Recognition of a response regulatory domain by an antibody Fv

A surface that mixes nonpolar side chains, charged groups and exposed backbone poses a chemical problem: a binder must cover the greasy parts without stranding polar groups away from water. Here that surface spans helices, strands and loops of a response regulatory domain-containing protein from Bacteroidota. All structures and binding outcomes below are computed predictions, not laboratory measurements.

Target sequence: METGTAQQRITLAFINDNSPILDLNCDNLVASGLEVLFRSENIEDGLSQLSALKELPKVCIIDLDFYNKNVLVQLQKLRTQYPTIKLIAHSDIDTEKTVKSLLEIGFAGYLLIGSDADDFRKAIEVATK

Starting Fv: VH: QVQLVQSGAEVKKPGASVKVSCKASGYTFTGYYMHWVRQAPGQGLEWMGYINPDNGDTNYHQNFKDRVTMTRDTSISTAYMELSRLRSDDTAVYYCARAYDLGTERAIFSPWGQGTTVTVSS VL: DIVMSQSPSSLSASVGDRVTITCKSSQSIYDSLMRLAALAWYQQKPGKSPKLLIYWTSYRASGVPDRFSGSGSGTDFTLTISSLQPEDFATYYCQQGYSGVTFGQGTKLEIK

Modelled complex:
Amino acid sequence: METGTAQQRITLAFINDNSPILDLNCDNLVASGLEVLFRSENIEDGLSQLSALKELPKVCIIDLDFYNKNVLVQLQKLRTQYPTIKLIAHSDIDTEKTVKSLLEIGFAGYLLIGSDADDFRKAIEVATK
Amino acid sequence: QVQLVQSGAEVKKPGASVKVSCKASGYTFTGYYMHWVRQAPGQGLEWMGYINPDNGDTNYHQNFKDRVTMTRDTSISTAYMELSRLRSDDTAVYYCARAYDLGTERAIFSPWGQGTTVTVSS
Amino acid sequence: DIVMSQSPSSLSASVGDRVTITCKSSQSIYDSLMRLAALAWYQQKPGKSPKLLIYWTSYRASGVPDRFSGSGSGTDFTLTISSLQPEDFATYYCQQGYSGVTFGQGTKLEIK
């Protein structure tokens, strides 16, 4: 077993991840040297997996379903319980109401549906600097 | 409720140093950058720099880089700003202000501390 | 540093007036990740800390009355108070948070 480098590795989690297209993006991010700690199918499972980790991810990418108001309550809980994690939304919405909600919760930004792995990598780098 | 409470007013002579404290409550201290901003009498707001309280990393504006030190004590949720080799034009109110981004590009300051008046006179 | 230039430096107005304060950045402060310009407005009354009014160009902070609005594009930004109230007489600052932090020089709004 070889110890990893002492350099900072950016660690990620994917939350509410129900898209096969994200499999490819996740694979490409891992190939580029980022570490994915887990992928969860919903926010509640994501919260459970976060509570079991010894070290938290630096970034959580969250696939947003804006049709479900329970999501906003769960996002506020995530933000309150884990304020050191940078949150990036992945969504196809940019209405003023939705953007205001993301800003009030404290998201670092958002990525539109159709973003590729390079877009994800750039957003992650900006959110963690 | 989120609060930032600063130490009391200071009167200093030129050449001395001052250390201002900023105690945070109502939130997880290490999750949010702490910024310092000063305001000379009758003047505008001047950004001095920030500290990331999670790891202690700092970023100082070039005008203060040689004289300012920002530190924190996570056990008491307190940030500190020390300014050395004080001059009369350092007379100002010094504010701590919370931002919730880990970078300065998204600095939105809420709340601000109540301010600490530092007077530098002979 | 990105320079933020406010105009006017001071202005006198009456209760009920519509007031416009402008702020110009020396370069773009548009954040492509948030798709918004990183521009905030603060109100400061004598002896008090600044209070956040507007963030991300046009979003009102919690508890800020509807008479305050922000707008802008490119490098030109505006704070508007649609009908002045007695409690609005204060100094107003714009602030960019895109690259470092810089404030405008302030606009003092006085009662006429």

Residues are numbered sequentially along each chain, not by an antibody scheme. Binder residues carry the label VH or VL. Each trial modifies the best design so far, called the reference, and is compared with it.

Trial 1. The swap is D to W at VH position 101, in CDR-H3, where the aspartate has no steady contact with the target. The calculation disfavors it. No reliable pose emerges, so contacts cannot explain the result, though the loop may lack room for an indole.

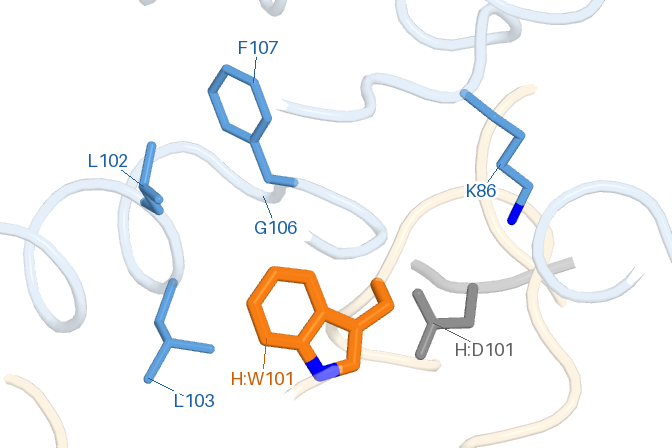
D to W at VH 101, overlaid on the reference pose near target K86, L103 and G106, with the old side chain gray, the new one orange and target residues blue. These views use one predicted model apiece and draw its polar contacts as dashes; some don't hold up in repeat predictions, and the text doesn't count them.

Trial 2. In CDR-L1, R to M at VL position 35 replaces an arginine lying against target Y110 and L112. Predicted stability is essentially unchanged, and the reference stays. Methionine touches target I93 and L112, while VL M34 trades target L103 for Y110 and VH E105 reaches target K129. The gains and losses may simply cancel.

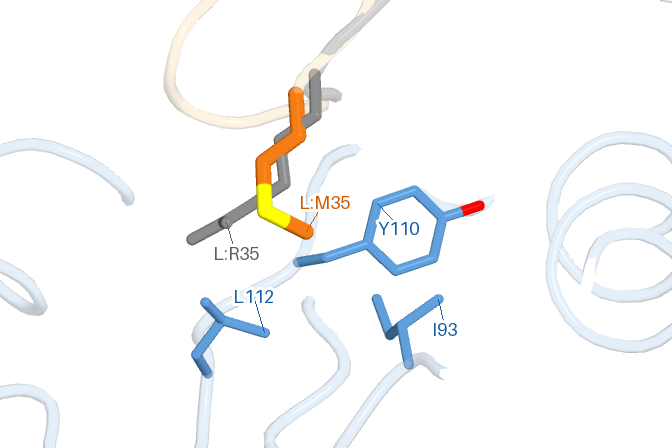
R to M at VL 35, with target I93, Y110 and L112.

Trial 3. Two VL swaps come together: L to W at position 36 in CDR-L1, and Y to S at framework position 55. The leucine grazes target V99 and L103, and the tyrosine rests on L103. The pair is expected to hurt. Neither new side chain can be placed with confidence; crowding at one position or lost cover at the other could be responsible.

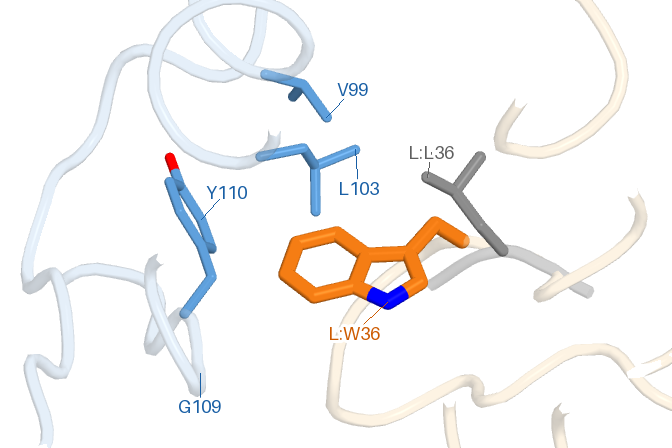
L to W at VL 36, with target V99, L103, G109 and Y110.

Trial 4. The swap D to Y at VH position 101 again replaces the aspartate that lacks a steady target partner. It is predicted to destabilize the complex. The pose is uncertain, but the similar results for two aromatics suggest that this part of the loop prefers a small or acidic residue.

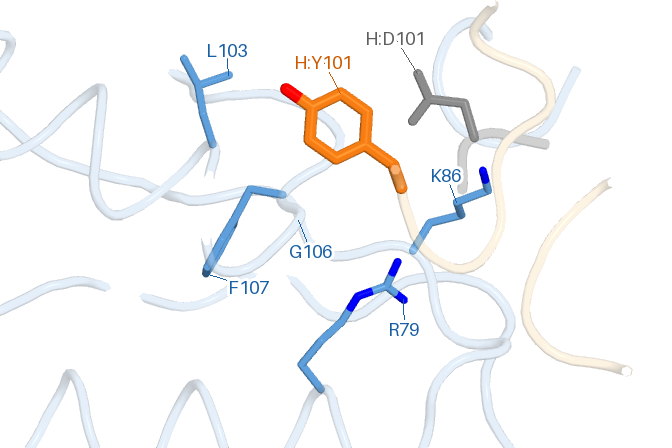
D to Y at VH 101, overlaid on the reference pose near target R79, L103 and G106.

Trial 5. In CDR-L2, W to F at VL position 56 shrinks a ring that sits against target L103. The calculation favors the swap, and this design becomes the reference. Phenylalanine keeps the contact, VL Y59 gains target V99, and VL L33 loses target G109. The smaller ring plausibly covers the leucine while letting its neighbors settle.

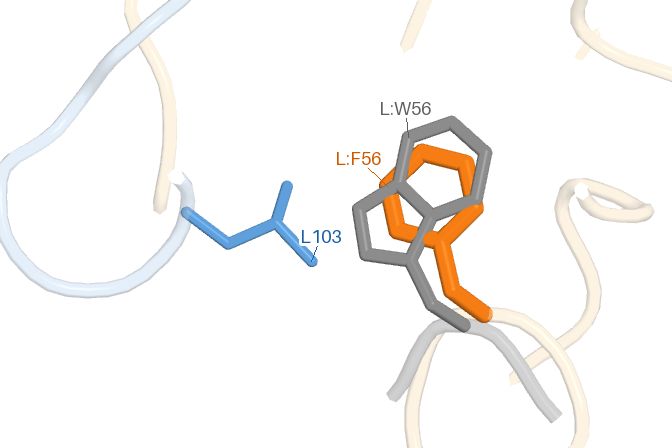
W to F at VL 56, with target L103.

Trial 6. This trial combines L to M at VH position 102, in CDR-H3, with L to V at VL position 33, in CDR-L1. The VH leucine touches target R79 and K86, with a backbone hydrogen bond to K86. The VL leucine lies among target A108, A123, V126 and A127, and pairs its backbone with that of Y110. The combination is strongly disfavored by the calculation. With no dependable pose, the cost cannot be divided between the swaps.

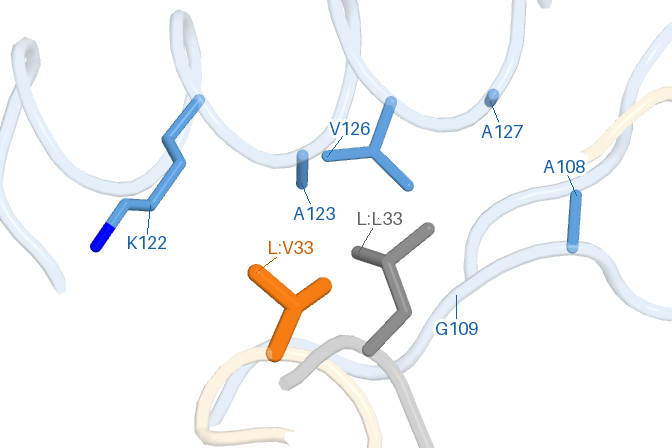
L to V at VL 33, with target A108, A123, V126 and A127.

Trial 7. The swaps are G to V at VH position 31, in CDR-H1, and R to K at VL position 35. The glycine only brushes target P83; the arginine lies against target Y110 and L112. Together they are expected to help, and both enter the reference. Valine meets target T80, while lysine touches target Y110 and hydrogen-bonds to its backbone. Added nonpolar surface, the new hydrogen bond or both may account for the gain.

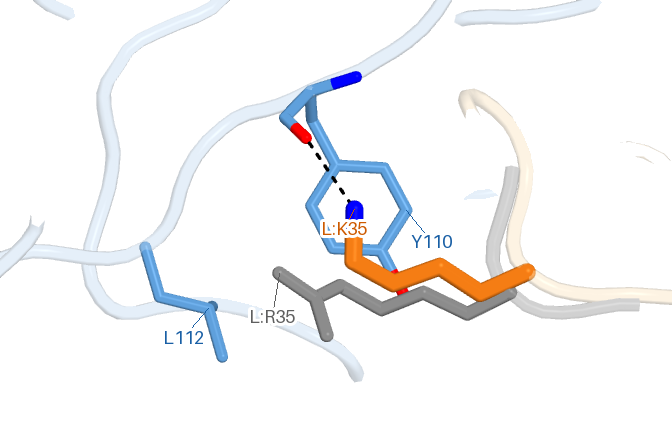
R to K at VL 35, with target Y110 and L112.

Trial 8. Here L to V at VH position 102 accompanies K to G at VL position 35. The leucine now contacts target R79 and I105, and the lysine holds target Y110. The pair is predicted to destabilize the complex greatly. The new geometry is unresolved, but valine has less reach than leucine, and glycine has no side chain to offer a hydrogen bond.

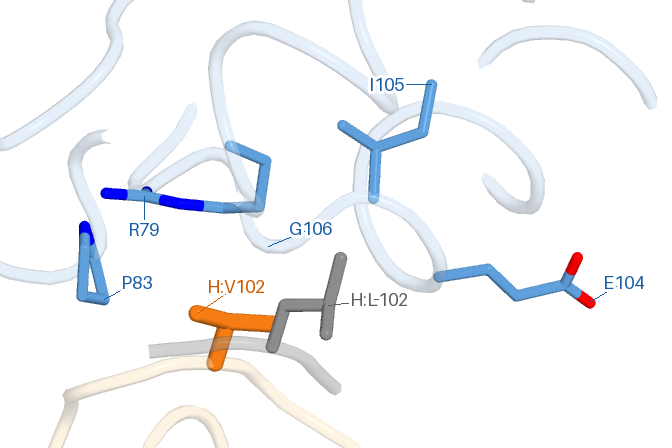
L to V at VH 102, overlaid on the reference pose near target R79, I105 and G106.

Trial 9. The swap D to V at VH position 101 is paired with Y to Q at VL position 55. In this reference the aspartate touches target G106, and the tyrosine covers target K100 and L103. The calculation disfavors the pair by a wide margin. Both new residues merely skim target L103, although VL M34 gains target Y110. Thinner packing is a likely cause, but neither swap is isolated.

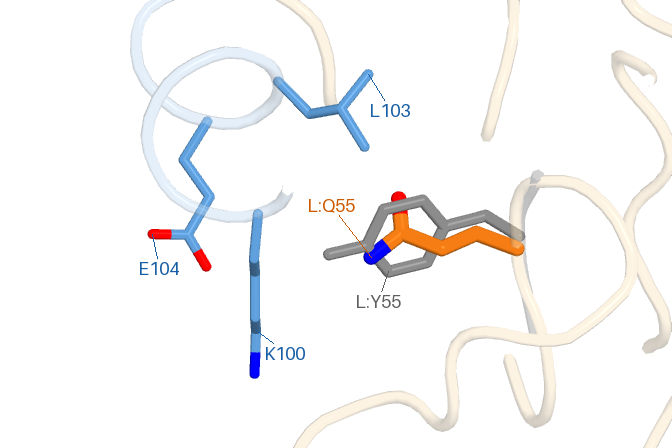
Y to Q at VL 55, with target K100, L103 and E104.

Trial 10. In CDR-L2, Y to A at VL position 59 removes a ring lying along target E96, V99 and K100. This is expected to hurt badly. The variant has no trustworthy pose, but a methyl group presumably cannot span a helical turn as the tyrosine does.

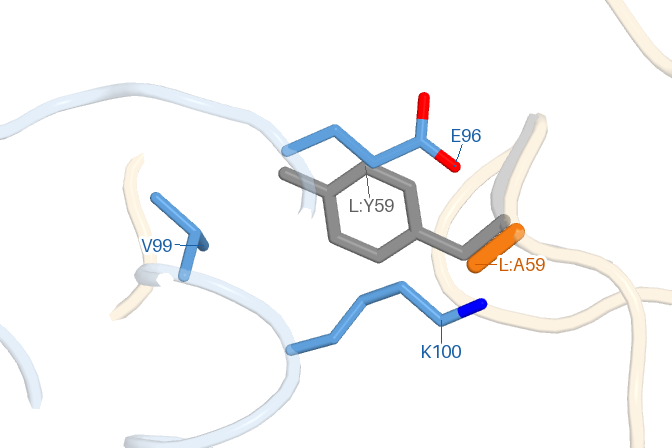
Y to A at VL 59, overlaid on the reference pose near target E96, V99 and K100.

Trial 11. Both swaps fall in CDR-H3: L to P at VH position 102 and I to Y at VH position 108. The leucine touches target R79 and I105, while the isoleucine has no lasting target contact. The calculation strongly favors the pair, which passes into the reference. Proline keeps the leucine's partners and adds target E104 and G106; the tyrosine finds no steady partner. VH V31 and D54 also reach target P83, and VH N52 hydrogen-bonds to target T84. Proline may fix the loop in a complementary shape, though an indirect contribution from the tyrosine cannot be excluded.

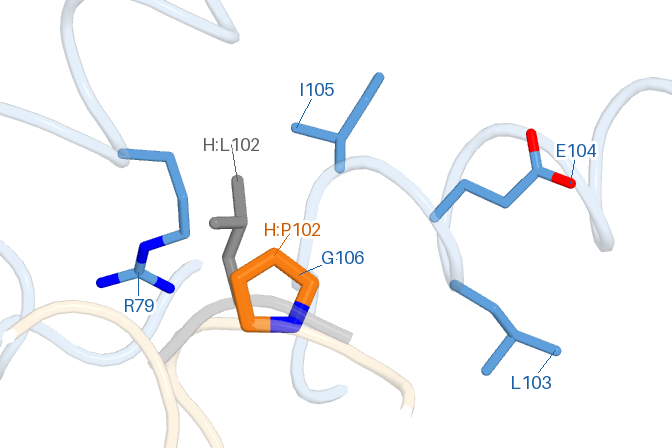
L to P at VH 102, with target R79, E104, I105 and G106.

Trial 12. Also in CDR-H3, E to Y at VH position 105 joins R to Y at VH position 106. The glutamate forms a salt bridge with target K86; the arginine leans on target L103 and hydrogen-bonds to the backbone of F107. A large destabilization is predicted. Neither ring is reliably placed, and the loss of one or both charged interactions is a reasonable explanation.

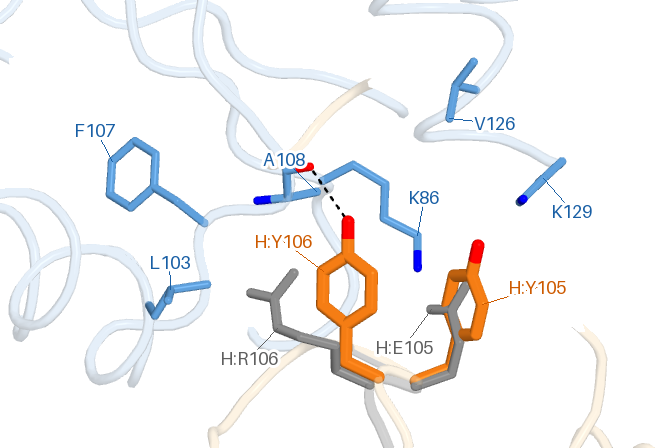
E to Y at VH 105 and R to Y at VH 106, with target K86, L103 and F107.

Trial 13. The swap L to V at VL position 33 now comes alone, replacing the leucine among target A108, A123, V126 and A127. It is disfavored by the calculation. Valine retains target A123, V126 and the backbone pairing with Y110, and picks up G109, but loses A108 and A127. One carbon shorter, it appears to underfill this nonpolar patch.

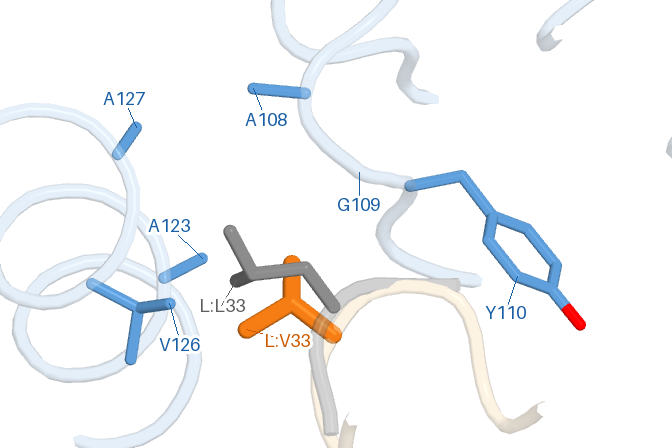
L to V at VL 33, with target A108, G109, Y110, A123, V126 and A127.

Trial 14. The swap P to D at VH position 102 replaces the proline nestled against target R79, E104, I105 and G106. It is expected to hurt considerably. Aspartate forms a salt bridge with target R79 but gives up the other partners. VH G103 gains a backbone hydrogen bond to target K86 and VL Y55 touches target K100, yet VH V31 and N52 lose their hold on target T80, P83 and T84. A new charge pair apparently cannot repay the lost fit.

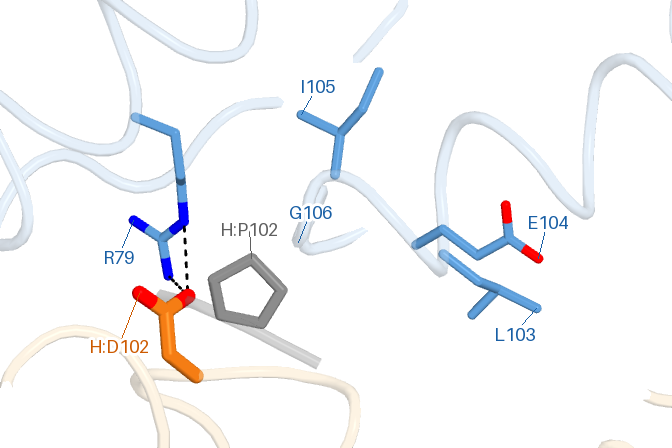
P to D at VH 102, with target R79, E104, I105 and G106.

Trial 15. This trial couples D to K at VH position 101 with L to V at VL position 33. The aspartate now rests on target L103, and the leucine occupies its patch around target A123 and V126. The pair is predicted to destabilize the complex severely. No pose is secure, but since the valine alone costs less against the same reference, the lysine probably adds harm through its length or reversed charge.

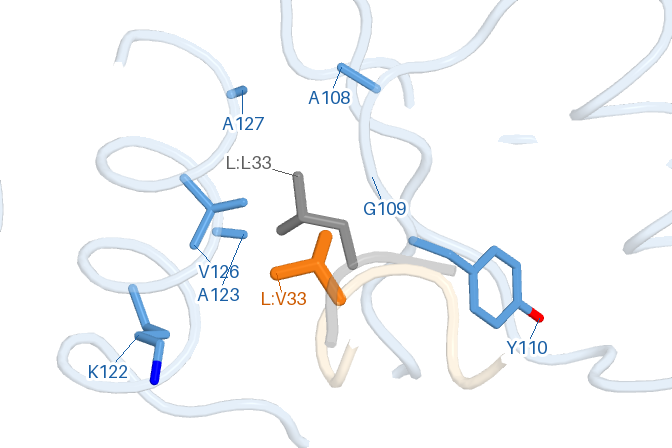
L to V at VL 33, with target A108, Y110, K122, A123 and V126.

The best design is the reference from trial 11, which the calculation strongly favors over the start and models with a confident interface. It carries V31, P102 and Y108 in VH, and K35 and F56 in VL.

Final Fv: VH: QVQLVQSGAEVKKPGASVKVSCKASGYTFTVYYMHWVRQAPGQGLEWMGYINPDNGDTNYHQNFKDRVTMTRDTSISTAYMELSRLRSDDTAVYYCARAYDPGTERAYFSPWGQGTTVTVSS VL: DIVMSQSPSSLSASVGDRVTITCKSSQSIYDSLMKLAALAWYQQKPGKSPKLLIYFTSYRASGVPDRFSGSGSGTDFTLTISSLQPEDFATYYCQQGYSGVTFGQGTKLEIK

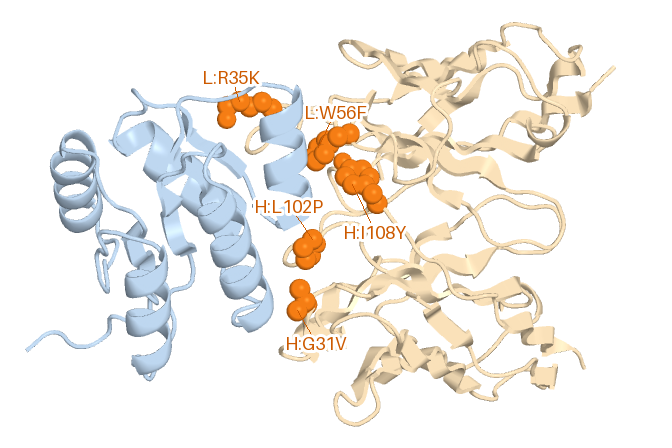
The final complex, with the target pale blue, the binder pale orange and side chains that differ from the start as orange spheres.

The predictions favor aromatic cover for the target helix running through E96, V99, K100 and L103. Tyrosine at VL 59 is far preferable to alanine, phenylalanine at VL 56 surpasses tryptophan, and VL Y55 probably contributes, although it changes only in paired swaps. The patch around target A123 and V126 prefers the reach of leucine at VL 33. VL 35 is more tolerant: methionine matches arginine, and lysine, favored together with valine at VH 31, can bond to the backbone of target Y110.

In CDR-H3, the predictions favor aspartate at VH 101, proline at VH 102 in the company of VH Y108, and retention of VH E105 and R106 facing target K86 and the F107 backbone. They argue against aromatics and probably lysine at VH 101, against trimming VL L33 or Y59, and against trading close packing at VH 102 for a salt bridge.